Student: An isoleucine sits on a short helix at this site, surrounded by loops rich in acidic residues. The target is a toxin from Pseudobutyrivibrio ruminis.

Target sequence: MNIKLTERDVLQFLKRLNAIINAKDFNLDDNFILIKNSKEPIEFSTPYTLIDLEYDVDDVVRELSSLRVSDFSEARLDADDPNPPILMIFGKKINDREIYIKIKNRESDDLHQVICVSFHYSQWEMMYPYKN

Starting minibinder: QKAFIKRQLELLLEAIDQANDDSKKAKVHLARKAIKRIKKYASDGGISDESVESMKKVEALLKEGKLDEAEPLLKDLMKKIQ

Predicted starting complex, target first:
């Protein structure tokens, strides 16, 4: 299910994402979640991609912090977890391969998290409505 | 260094546990890449000699394509890295 977001909506999401990552009390154990299981073939899975790129978790966080509105692809409803209900999908080239990035921010009064649902080589060509 | 090795082993085991008959070559390739990198970090200290020998045994099995034999050793290694 596709959700229409404006460039401004994407920008506000990225501003909030970076506020979480750049907070003085940010740490990987409490404020970052990487989902490792997936339904994709192994070569397009997050664990495979990270090992192949020679990335650790902090490299993933660094890549997320550099996302731009032009990297935005689409928004979808999260069929598995409605809190929050919207998944933000971005694409980014790393080593000449397109990386499919699916993220959401989960925030409550006392906890702020970035949840990376996917960080893997893209199987298909991605569309970028705000590129340029 | 123990945290890095532990995270890499977790990633590898997640990748290997996915069911796909076409994926054995990809799993062996990936496991060889991961174990080579883990061994490099283990030589920097903080890892027991027993665990280093286990890493060498895993690497030898993977060079022969013996994923079925390597996987239990990878699981044991994961438990032993404190």
């Amino acid at each position: 299910m596709n959700i229409k977001l404006t460039e401004r909506d994407v920008l506000q999401f990225l501003k909030r994402l970076n506020a979480i990552i750049n907070a003085k009390d940010f740490n990987l154990d409490d404020n970052f979640i990487l989902i490792k299981n997936s339904k994709e073939p192994i070569e397009f899975s997050t664990p495979y991609t990270l090992i192949d790129l020679e990335y650790d978790v902090d490299d993933v966080v660094r890549e997320l912090s550099s996302l731009r509105v032009s990297d935005f692809s689409e928004a979808r409803l999260d069929a598995d977890d409605p809190n929050p209900p919207i998944l933000m999908i971005f694409g980014k080239k790393i080593n000449d391969r397109e990386i499919y990035i699916k993220i959401k921010n989960r925030e409550s009064d006392d906890l702020h998290q970035v949840i990376c649902v996917s960080f893997h080589y893209s199987q298909w060509e991605m569309m970028y409505p705000y590129k340029n | 260094q123990k945290a890095f090795i532990k995270r890499q082993l977790e990633l590898l085991l997640e990748a290997i546990d996915q069911a796909n008959d076409d994926s054995k070559k990809a799993k062996v390739h990936l496991a060889r890449k991961a174990i080579k990198r883990i061994k490099k970090y283990a030589s920097d200290g903080g890892i027991s000699d027993e665990s280093v020998e286990s890493m060498k045994k895993v690497e030898a099995l993977l060079k022969e394509g013996k994923l079925d034999e390597a996987e239990p050793l990878l699981k044991d290694l994961m438990k032993k890295i404190q």

How does the binder meet it?

Tutor: Two binder helices close around that residue, the target's Ile51. All structures and binding effects here are model predictions, and experiments might show something different. Each candidate is compared with the baseline, the best design so far.

Student: What does F4M do, in the binder's first helix?

Tutor: It is predicted to diminish binding sharply. Phe4 rests against the target's Asp56, which methionine only grazes, and the binder's Arg7 loses its packing there too. The broad ring may support this edge of the interface.

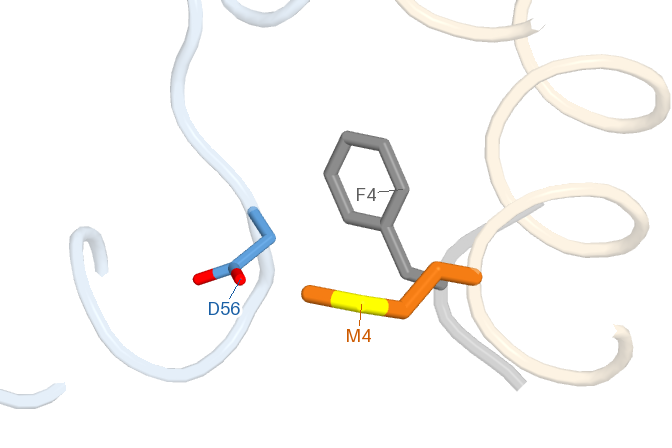
F4M beside Asp56, with the old side chain gray, the new one orange and target residues blue. Dashes in these pictures mark polar contacts in a single prediction; the text goes by what most predictions agree on, which may be fewer bonds.

Student: And K27F, in the second helix?

Tutor: That is computed to be unfavorable. Both side chains touch the target's Ile42, and polar contacts even appear elsewhere, so the contacts leave the loss unexplained.

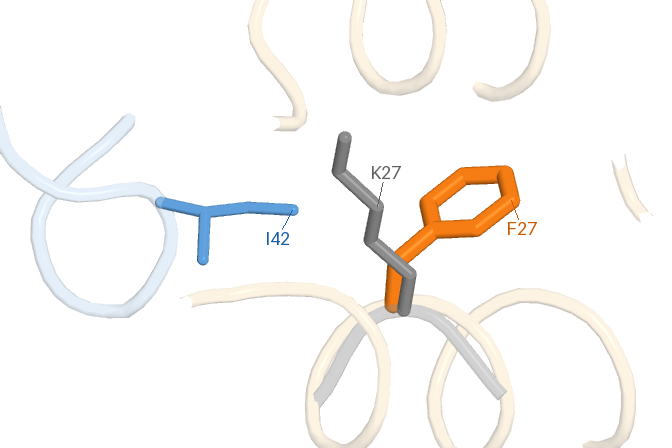
K27F beside the target's Ile42.

Student: What about N20T with A26K?

Tutor: The pair is predicted to boost binding and becomes the baseline. Loop position 20 has no steady target contact either way. In the second helix, Ala26 touches the target's Glu43, while Lys26 forms a salt bridge with it and also reaches Ile42. That reach may help, but neither substitution is tested alone.

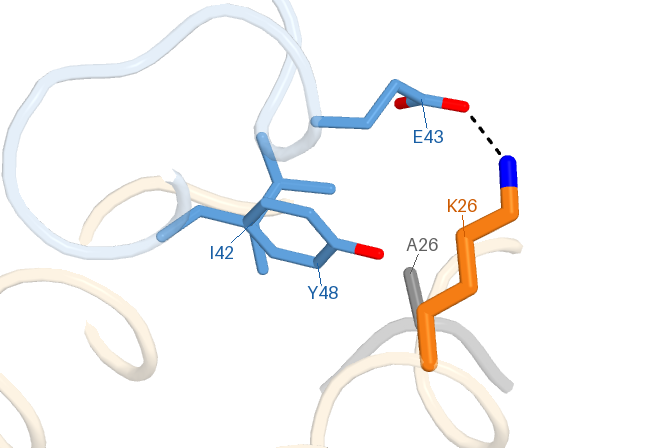
A26K with the target's Ile42, Glu43 and Tyr48.

Student: How does L30G fare?

Tutor: It is computed to be highly unfavorable, with no reliable placement of the binder. Leu30, in the second helix, covers the target's Tyr48 and Ile51. Glycine removes that nonpolar surface and may loosen the helix.

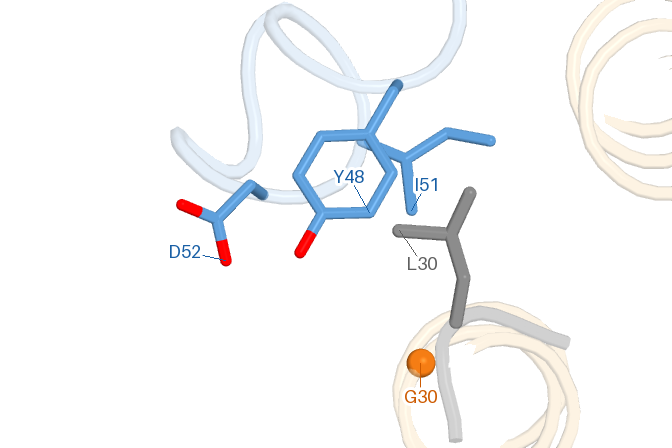
L30G laid onto the earlier design's pose, near the target's Tyr48, Ile51 and Asp52.

Student: And A34S, one turn along?

Tutor: This is predicted to diminish binding greatly, again leaving the pose uncertain. Ala34 sits against the target's Ile51, where a hydroxyl would probably shed water without finding a hydrogen-bond partner.

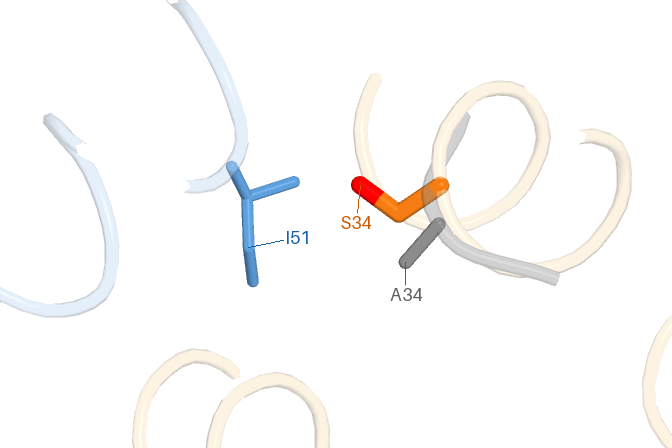
A34S laid onto the earlier design's pose, beside the target's Ile51.

Student: What happens with Q8K, in the first helix?

Tutor: The change is computed to be strongly unfavorable. Lysine keeps glutamine's hydrogen bond to the backbone of the target's Tyr55. Elsewhere, the binder's Arg7 leaves target Val57 and its Glu14 leaves target Pro47, while polar contacts form. Those exchanges don't clearly account for so large a loss.

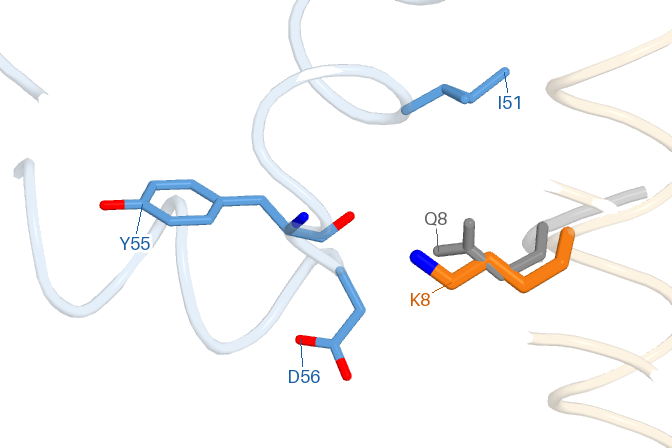
Q8K with the target's Ile51, Tyr55 and Asp56.

Student: What about L30M?

Tutor: Methionine is predicted to diminish binding substantially. It keeps leucine's contact with the target's Tyr48 but loses Ile51, as does the binder's Leu12, and Gln8 gives up its backbone hydrogen bond. A flexible, unbranched chain seems to fill this space poorly.

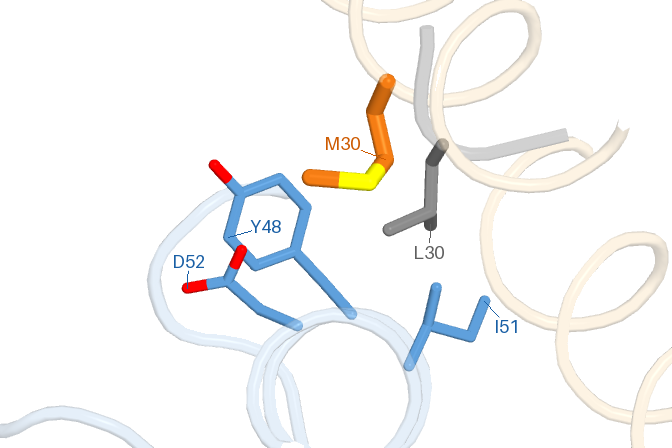
L30M with the target's Tyr48, Ile51 and Asp52.

Student: And K26L?

Tutor: Predicted binding is essentially unchanged, so Lys26 stays. Leucine still lies against the target's Ile42 and Glu43 without the salt bridge, suggesting that reach matters more here than charge.

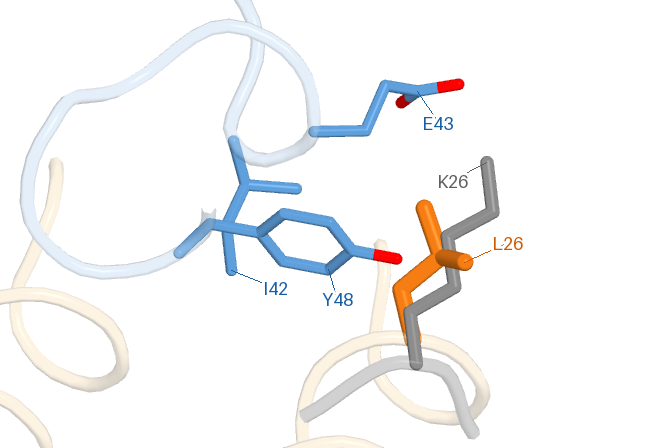
K26L with the target's Ile42, Glu43 and Tyr48.

Student: What does L11I do, in the first helix?

Tutor: It is computed to be very unfavorable. Both isomers touch the target's Lys36, Pro47, Leu50 and Ile51, so the contacts offer no explanation. Isoleucine branches closer to the backbone, which may fit badly here.

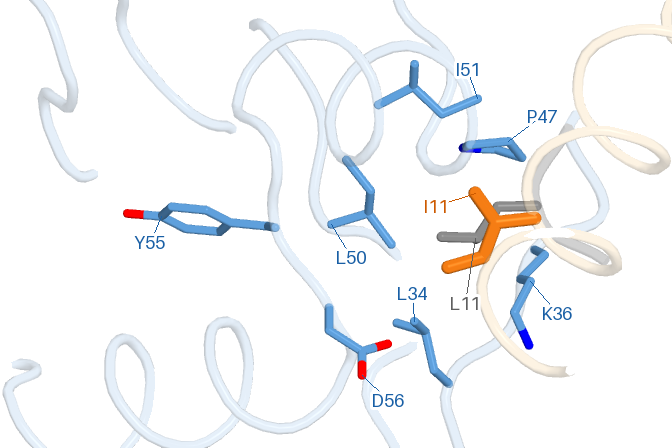
L11I among target residues including Lys36, Pro47, Leu50 and Ile51.

Student: How about F4L?

Tutor: Leucine is predicted to diminish binding, though less than methionine. It too scarcely reaches the target's Asp56, consistent with a preference for the flat ring.

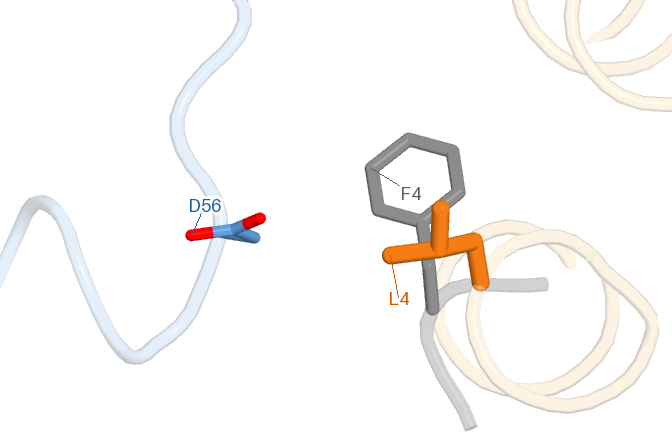
F4L beside the target's Asp56.

Student: And L11N?

Tutor: This is computed to be favorable and becomes the baseline. Asn11 loses leucine's contact with the target's Leu50, keeps Pro47 and Ile51, and hydrogen-bonds to Lys36. The pose shifts: the binder's Gln8 moves its backbone hydrogen bond from Tyr55 to Leu50 and meets Ile51, while Phe4 gains Glu54. Asparagine branches where leucine does, and its polar tip plausibly suits the neighboring lysine.

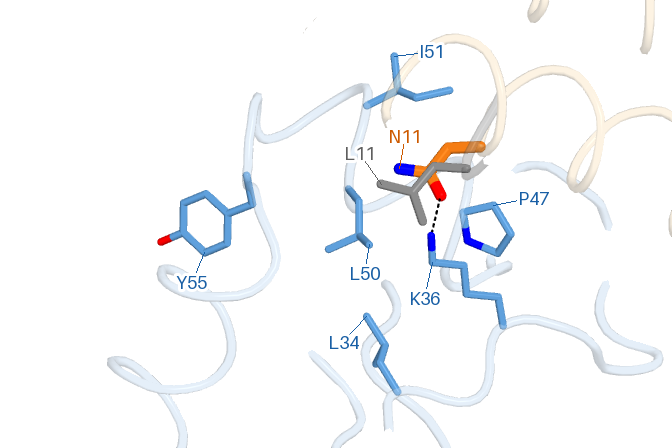
L11N among target residues including Lys36, Pro47, Leu50 and Ile51.

Student: What does L30I do?

Tutor: It is predicted to boost binding, and is carried forward. In the shifted pose, leucine and isoleucine both touch the target's Ile42, Glu43 and Tyr48. The binder's Lys26 gains packing with Ile42 and Glu43, and Ala34 with Tyr48, while Lys40 and Tyr41 lose polar contacts with target Glu54. A compact, branched side chain may seat this helix better.

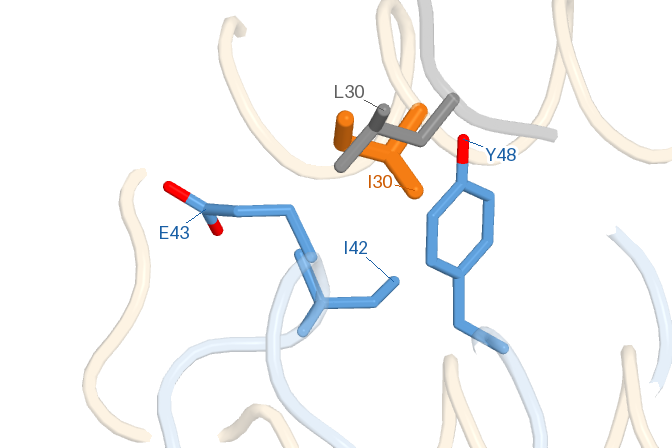
L30I with the target's Ile42, Glu43 and Tyr48.

Student: What about S23D, in the loop between those helices?

Tutor: The substitution is computed to be unfavorable, although neither residue steadily touches the target. The binder's Asp22 loses target Pro41 and Ile42, including a backbone hydrogen bond, while Thr20 gains Lys39 and Glu40. A negative charge next to Asp22 may rearrange the loop.

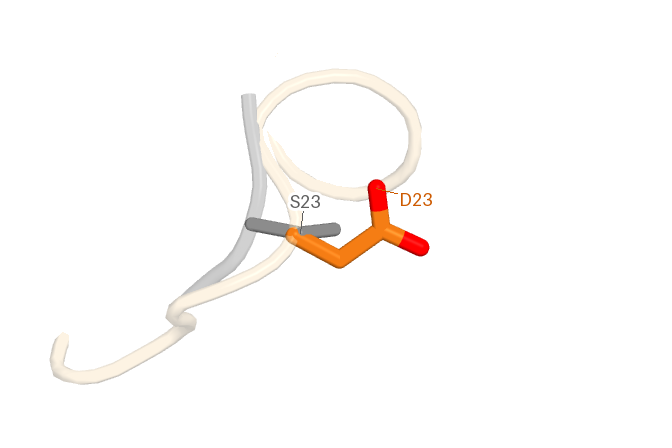
S23D, with no target residue close enough to be drawn.

Student: And E14M, in the first helix?

Tutor: It is computed to be about neutral, so Glu14 remains. Both residues lie against the target's Lys36 and Pro47, suggesting that the charge is dispensable.

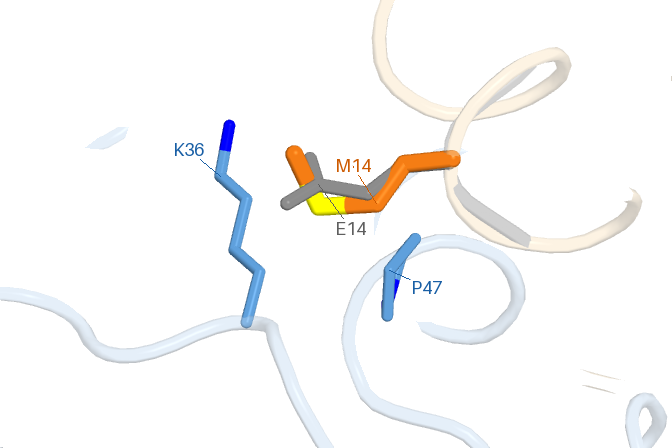
E14M with the target's Lys36 and Pro47.

Student: How does A15V fare, next door?

Tutor: Valine is predicted to diminish binding severely. Ala15 touches the target's Ile42, and valine adds Pro47 and Tyr48. However, the binder's Leu12, Gln18 and Ala19 lose their packing with Ile51, Asn37 and Ile42, respectively. The extra bulk probably wedges the surfaces apart.

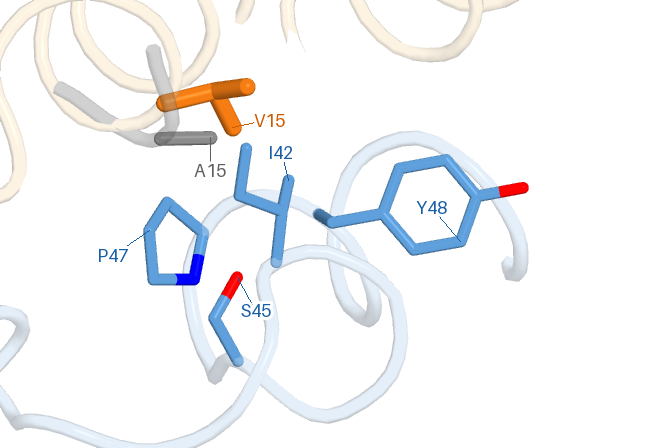
A15V with the target's Ile42, Ser45, Pro47 and Tyr48.

Student: What about S23D together with R37L?

Tutor: The combination is computed to be unfavorable. Asp23 again stays clear of the target, and the loop trades contacts as before. In the second helix, Arg37 forms salt bridges with the target's Asp52 and Glu54 and hydrogen-bonds to the Asp52 backbone. Leucine gives these up, touching only Ile51 and Asp52. Since S23D alone is also unfavorable, the share due to R37L is unclear.

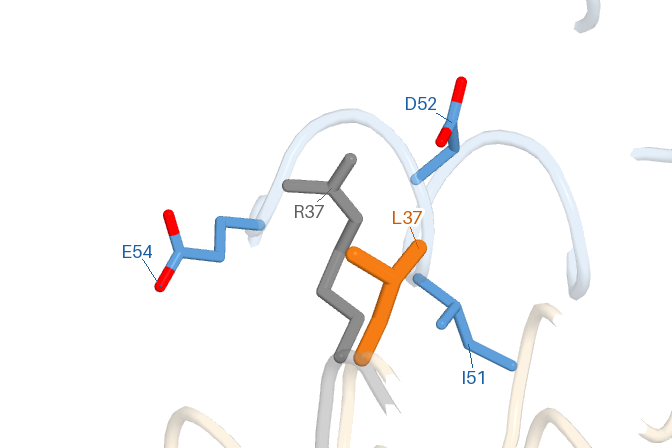
R37L with the target's Ile51, Asp52 and Glu54.

Student: Which design comes out best overall?

Tutor: The one carrying N20T, A26K, L11N and L30I. Together they are predicted to boost binding greatly over the start, with a confidently modelled interface.

Final sequence: QKAFIKRQLENLLEAIDQATDDSKKKKVHIARKAIKRIKKYASDGGISDESVESMKKVEALLKEGKLDEAEPLLKDLMKKIQ

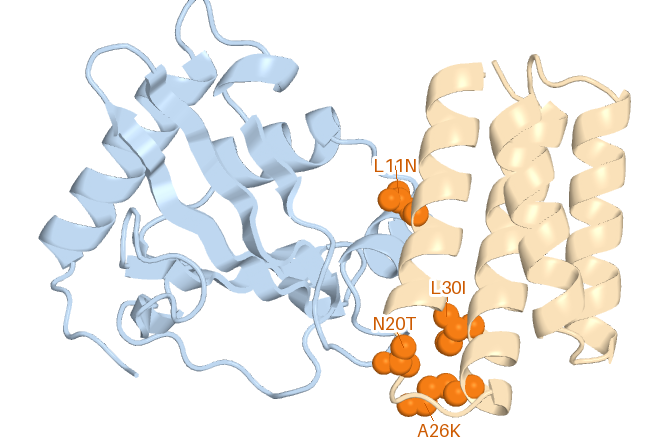
The final complex, with the target pale blue, the binder pale orange and side chains that differ from the start as orange spheres.

Student: So what does this target want from a binder?

Tutor: The predictions favor close-fitting nonpolar cover for the target's Ile42, Tyr48 and Ile51. On the binder, that means a branched side chain at 30, with isoleucine preferred in the final pose, Leu12 against Ile51, and small alanines at 15 and 34.

Around that core, they favor an aromatic ring at 4 by the target's Asp56, glutamine at 8 for a backbone hydrogen bond, and asparagine at 11 facing Lys36. Binder positions 14 and 26 tolerate either the charged or the nonpolar side chains tried. Arg7 and Arg37 complement the target's acidic residues, though their separate contributions are untested.

The predictions argue against glycine or methionine at 30, valine at 15, serine at 34, isoleucine at 11, lysine at 8, phenylalanine at 27, aspartate at 23, and replacing the ring at 4 with leucine or methionine.